# Editing an antibody Fv against a PadR family regulator

The target was a PadR family transcriptional regulator from Bacteroidota, or possibly one domain of it, with this sequence: MIAEKIKAQLRTGVLEYCVMQILRRGEVYASDIIDELLEEDLIKVEGIIYPLLMRLKHENLVQYEWSEAQNGLPKKHYQLTDSGQNTIKALDQTWIEINKSAKKIKKKTDEQLKTAKETNEEK

The site was largely helical. It included an acidic patch (D35, E39, D41), a loop carrying K44 and V45, a nonpolar surface (L15, I48, Y50, P51, L52, M54) beside R55, and a strand bearing K75 and K76.

The starting binder was this Fv: VH: QVQLVQSGAEVKKPGASVKVSCKASGYTFTGYQVNWVRQAPGQGLEWMGWIYARKGKTDYAQKVQGRVTMTADTSTSTAYMDLRSLRSDDTAVYYCARRQSDDPDTDAYVWGQGTTVTVSS VL: DIVMTQTPLSLSVTPGQPASISCKSSQSVLEIFGESLLYWYLQKPGQPPQLLIYEASFRASGVPDRFSGSGSGTDFTLKISRVEAEDVGIYYCMQLHFDPRTFGQGTKVEIK

Binder residues are labelled VH or VL, and unlabelled residues belong to the target. Numbering is sequential within each chain and follows no antibody scheme. All structures and binding effects were computed, and none was measured.

## Trial 1: edits to VH Y52, K55, R99 and VL E35

With VH Y to F at position 52, K to R at 55 and R to I at 99, plus VL E to Y at 35, binding was predicted to be poorer. No reliable pose emerged. Losing the VH Y52 hydroxyl, which had hydrogen-bonded to D35 and the S31 backbone, was one plausible cost.

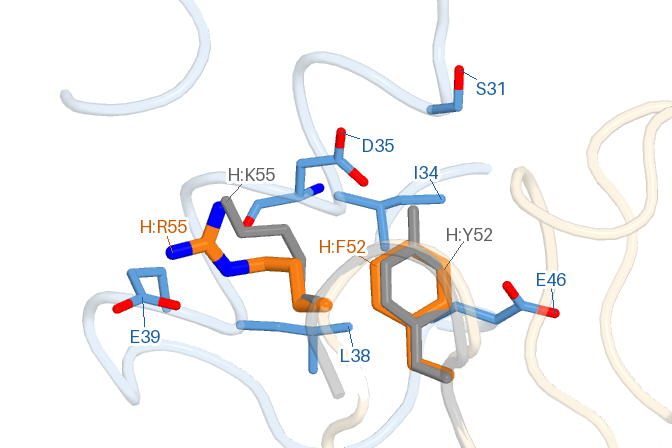
VH Y to F at 52 and K to R at 55 are overlaid on the earlier pose near S31, D35 and E39 (old side chains gray, new orange, target blue). Throughout, dashed lines are the polar contacts of just the one model drawn; some don't hold up in repeat predictions, and the text doesn't count them.

## Trial 2: edits to VH R54 and R99

When the binder carried VH R to Y at positions 54 and 99, its predicted affinity fell sharply. Its placement was uncertain, but tyrosine could not reproduce the salt bridges from VH R54 to D32 and D35. The packing of VH R99 against Y50 may also have suffered.

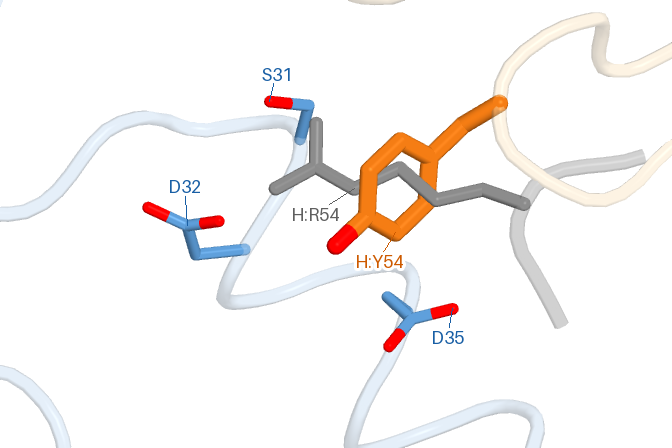
VH R to Y at 54 appears with S31, D32 and D35.

## Trial 3: edits to VH D105 and VL E31

Modelled binding after VH D to M at position 105 and VL E to L at 31 was far worse than that of the best design so far. VH D105 had touched M54 and hydrogen-bonded to Y64, a role methionine suits poorly, while VL E31 had only grazed T12. Without a dependable pose, the cause remained open.

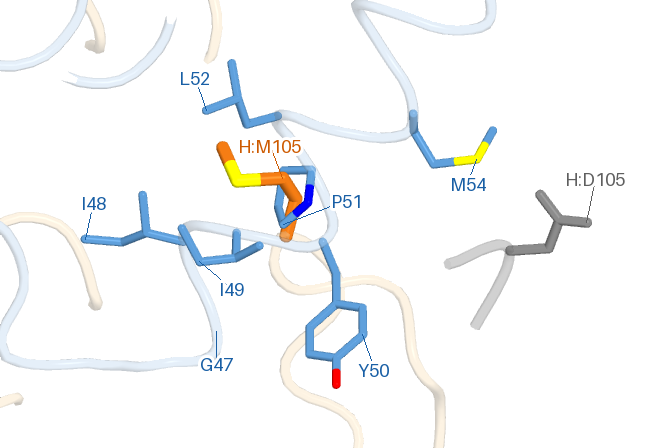
VH D to M at 105 is overlaid on the earlier pose near Y50, P51 and M54.

## Trial 4: edits to VH Q33 and K57

With VH Q to R at position 33 and K to Y at 57, binding was expected to be poorer. The new contacts were unresolved. Arginine may have been too long to preserve the hydrogen bonds from VH Q33 to the K44 and E46 backbone, and tyrosine lacked the charge that had paired VH K57 with D41.

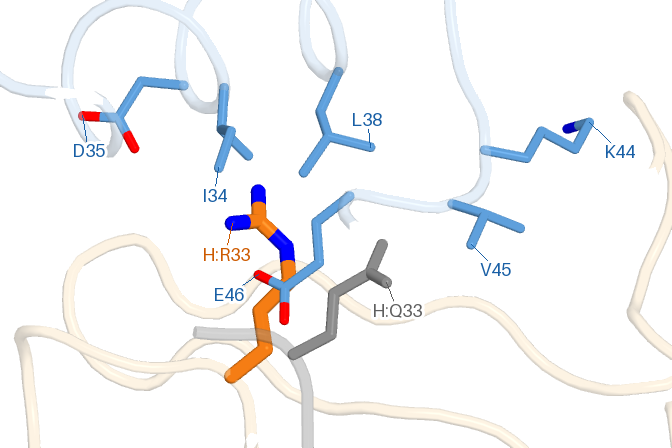
VH Q to R at 33 is overlaid on the earlier pose near K44, V45 and E46.

## Trial 5: edits to VH D102 and VL S28, F33, F98

When the binder carried VH D to Y at position 102, with VL S to D at 28, F to I at 33 and F to Y at 98, computed affinity dropped steeply. No pose was trustworthy. VH D102 had lain against Y50, and VL F98 among A8, R11, L15 and I48, so either larger replacement might have crowded the interface.

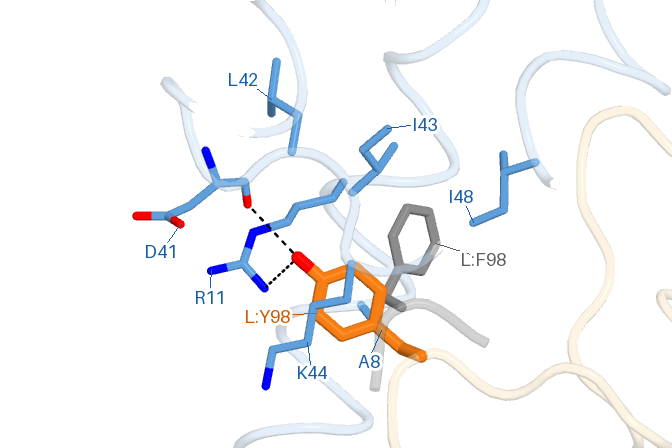
VL F to Y at 98 appears with A8, R11 and I48.

## Trial 6: edits to VH K57, R99, P104 and T106

Predicted binding after VH K to Y at position 57, R to P at 99, P to D at 104 and T to S at 106 was far below that of the best design so far. The complex could not be modelled reliably. VH R99 and P104 had both contacted Y50, and relocating a proline, which restricts the backbone, may have reshaped CDR-H3.

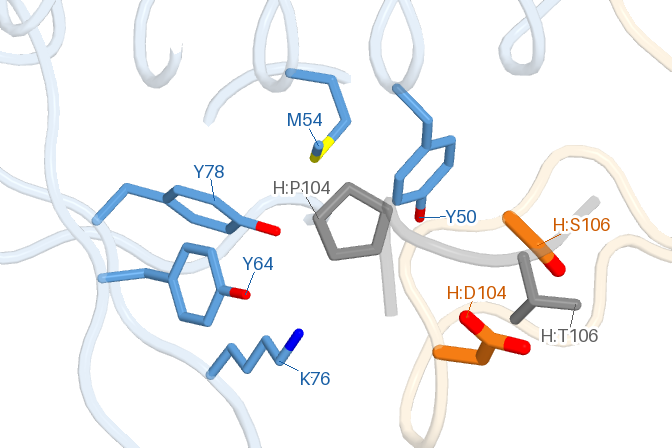
VH P to D at 104 and T to S at 106 are overlaid on the earlier pose near Y50, M54 and Y78.

## Trial 7: edits to VH G31 and VL F33

With VH G to N at position 31 and VL F to L at 33, binding was predicted to be comparable, and neither edit was kept. VH N31 stayed peripheral. VL L33 retained contact with E16, R55 and L56 but lost L52, suggesting that a smaller nonpolar side chain could do much of the ring's work.

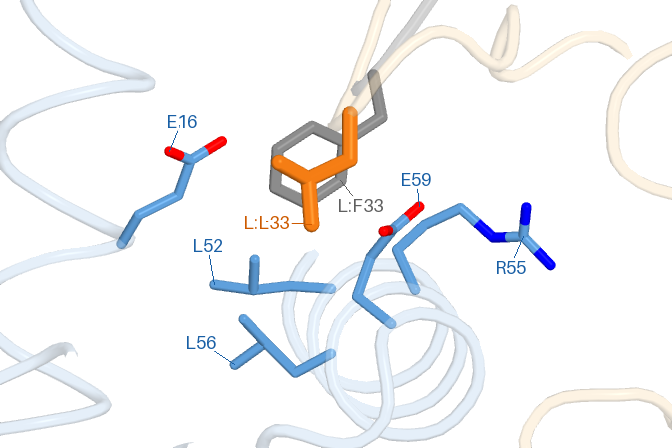
VL F to L at 33 appears with E16, L52, R55 and L56.

## Trial 8: edits to VH Y32, Q33, D103 and VL R101

When the binder carried VH Y to H at position 32, Q to H at 33 and D to W at 103, plus VL R to V at 101, its expected affinity fell greatly. No clear pose resulted. VH Y32 and VL R101 had made only glancing contacts, so the likelier costs were the VH Q33 hydrogen bonds and the salt bridge from VH D103 to K76.

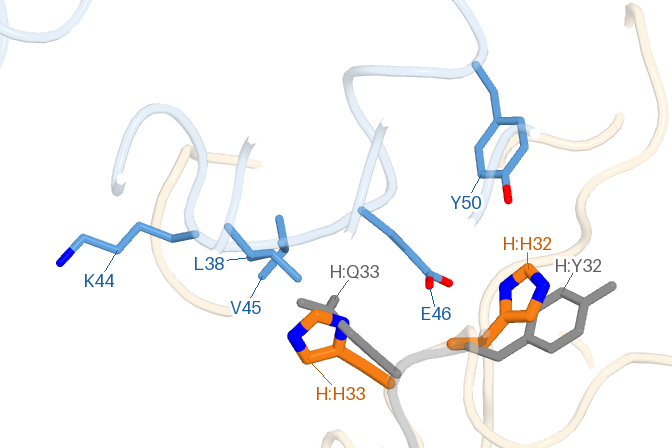
VH Y to H at 32 and Q to H at 33 appear with K44, E46 and Y50.

## Trial 9: edits to VH D59 and D102

Computed binding after VH D to E at position 59 and D to W at 102 was much worse than that of the best design so far. VH D59 had merely brushed K44. Although the pose was uncertain, this second setback with an aromatic residue at VH 102 suggested limited room beside Y50.

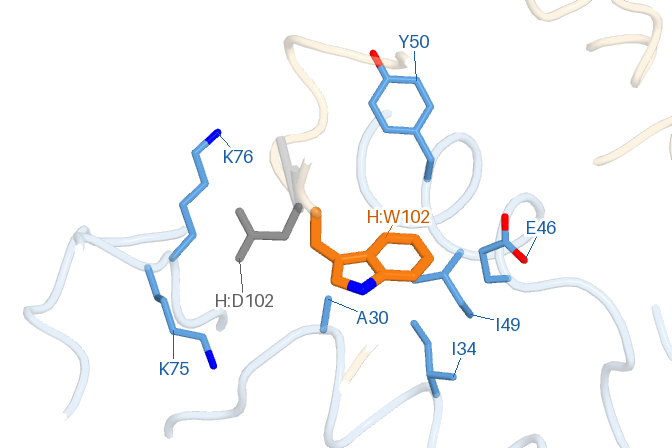
VH D to W at 102 appears with A30, Y50 and K75.

## Trial 10: edits to VH R54 and R99

With VH R to V at position 54 and R to K at 99, binding was expected to be poorer. The variant lacked a convincing pose. Lysine preserved the charge at VH 99, whereas valine removed the charge facing D32 and D35, a possible cost shared with trial 2.

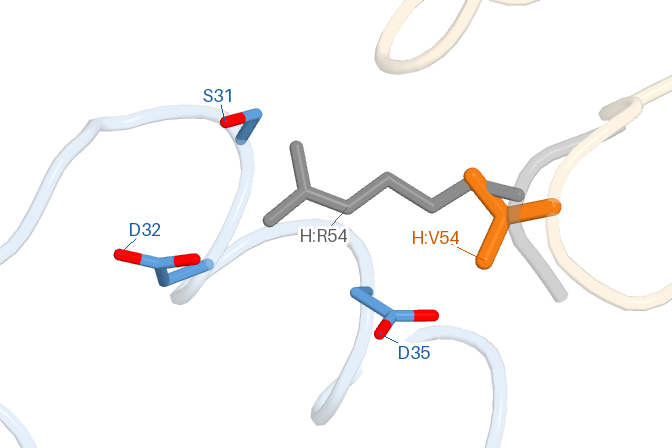
VH R to V at 54 appears with S31, D32 and D35.

## Trial 11: edits to VH K55 and VL E35

When the binder carried VH K to R at position 55 and VL E to Y at 35, its predicted affinity rose, and both edits were kept. VH K55 had simply rested against D35, but arginine, with its broad charged group, formed salt bridges to D35 and E39. VL Y35 exchanged a salt bridge with R55 for packing against it. Both edits had appeared in trial 1, which pointed to VH 52 or 99 as the difficulty there.

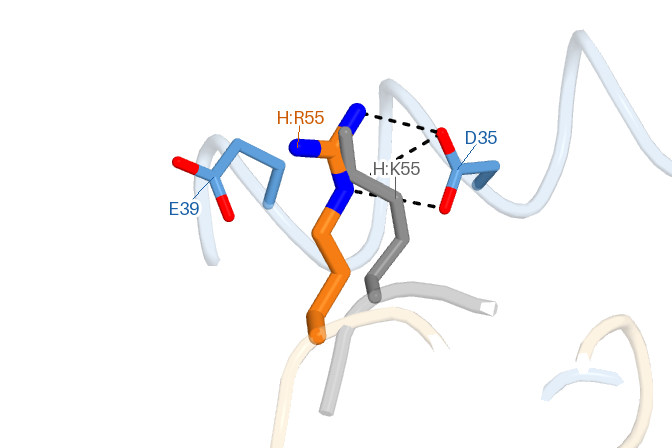
VH K to R at 55 appears with D35 and E39.

## Trial 12: edits to VH R54, T58, T106 and VL I32

Modelled binding after VH R to K at position 54, T to K at 58 and T to A at 106, plus VL I to W at 32, surpassed that of the best design so far. All four were carried forward.

VL I32 had touched I48 and L52. Tryptophan spread across T12, L15, E16, P51, L52 and R55 and hydrogen-bonded to the I48 backbone. VH K54 kept the salt bridge to D35 but not D32, while VH 58 and 106 made no lasting contact. The larger ring was a plausible source of the gain, although it was never tested alone.

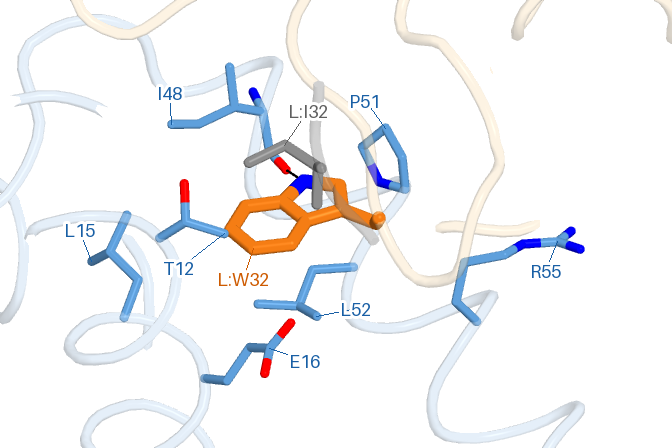
VL I to W at 32 appears with L15, I48, L52 and R55.

## Trial 13: edits to VL E31 and Y35

With VL E to S at position 31 and Y to D at 35, binding was predicted to be far poorer. VL S31 lost a faint contact with T12, and VL D35 scarcely reached R55. The pose shifted, and hydrogen bonds from VH Q33 to E46 and from VH D102 to S31 disappeared. Aspartate was perhaps too short to engage R55 as glutamate and tyrosine had.

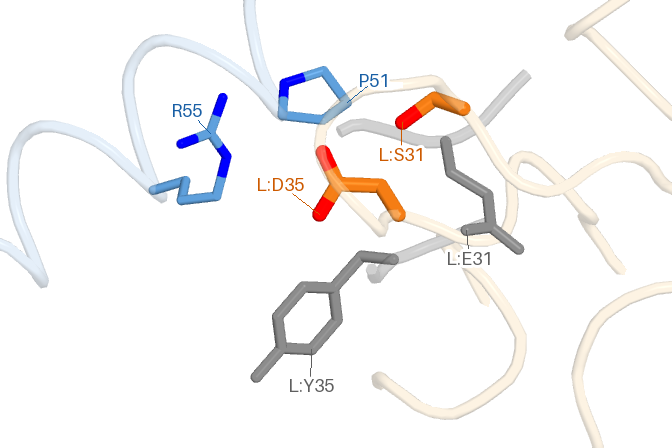
VL E to S at 31 and Y to D at 35 appear with P51 and R55.

## Trial 14: edits to VH P104 and VL P100

When the binder carried VH P to D at position 104 and VL P to E at 100, computed affinity rose, and both edits were retained. Local contacts did not explain this: VH D104 gave up packing against A30, L53, M54 and Y78 and only skimmed Y50, while VL E100 just reached V45. Elsewhere, VH D59 gained a salt bridge to K44, and VH D103 lost one to K76. Removing the prolines may have let the loops settle differently. The same VH edit had appeared in trial 6, where its companions or the earlier background presumably mattered.

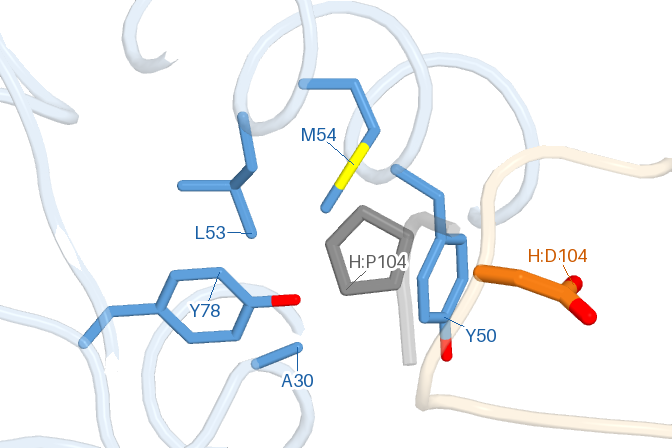
VH P to D at 104 appears with Y50, M54 and Y78.

## Trial 15: edits to VH Q33, K57 and VL F33, R101

Predicted binding after VH Q to A at position 33 and K to Y at 57, plus VL F to M at 33 and R to I at 101, was far worse than that of the best design so far. VH A33 lost the hydrogen bond to the K44 backbone, VH Y57 lost the D41 salt bridge, and VH D59 parted from K44. VL M33 no longer reached E59, while VL I101 still touched V45. The polar losses probably mattered together.

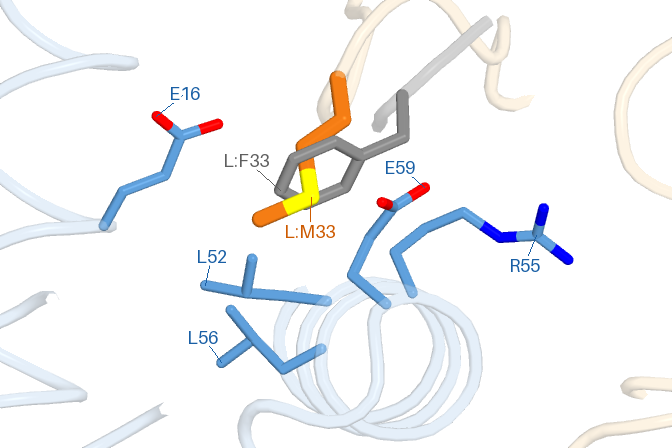
VL F to M at 33 appears with R55, L56 and E59.

## The combined edits and what the target favored

The overall best design combined the edits of trials 11, 12 and 14, and was predicted to bind far better than the start, in a confidently modelled pose. Its sequence was: VH: QVQLVQSGAEVKKPGASVKVSCKASGYTFTGYQVNWVRQAPGQGLEWMGWIYAKRGKKDYAQKVQGRVTMTADTSTSTAYMDLRSLRSDDTAVYYCARRQSDDDDADAYVWGQGTTVTVSS VL: DIVMTQTPLSLSVTPGQPASISCKSSQSVLEWFGYSLLYWYLQKPGQPPQLLIYEASFRASGVPDRFSGSGSGTDFTLKISRVEAEDVGIYYCMQLHFDERTFGQGTKVEIK

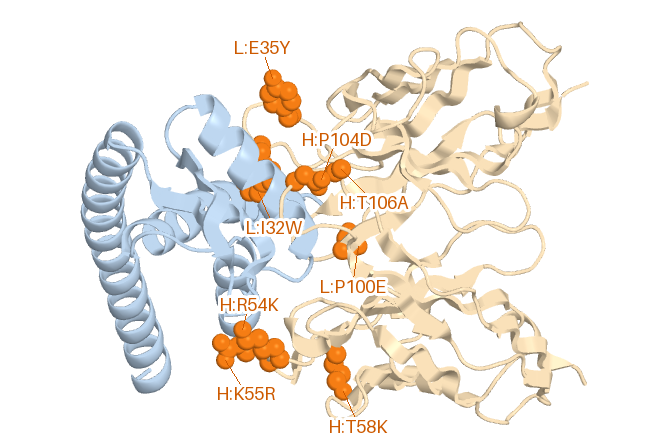
The final complex shows the target in pale blue, the binder in pale orange and the changed side chains as orange spheres.

The predictions favored positive side chains at VH 54, 55 and 57 facing the acidic patch, and acidic ones at VH 59, 102 and 105 facing K44, K75 and R55, respectively. Hydrogen-bond donors completed this polar region, with VH Q33 and W50 on the K44 backbone and VH Y52 on D35. Across the helical surface, they favored broad packing from VL W32 and F98, a nonpolar residue at VL 33, enough length at VL 35 to reach R55, and VH R99 against Y50.

Poorer predictions accompanied uncharged residues at VH 54 or 57, aromatic residues at VH 102, aspartate at VL 35 and every replacement tried for VH Q33 or R99. These appeared best avoided, although edits always came in groups and each individual preference remained an inference.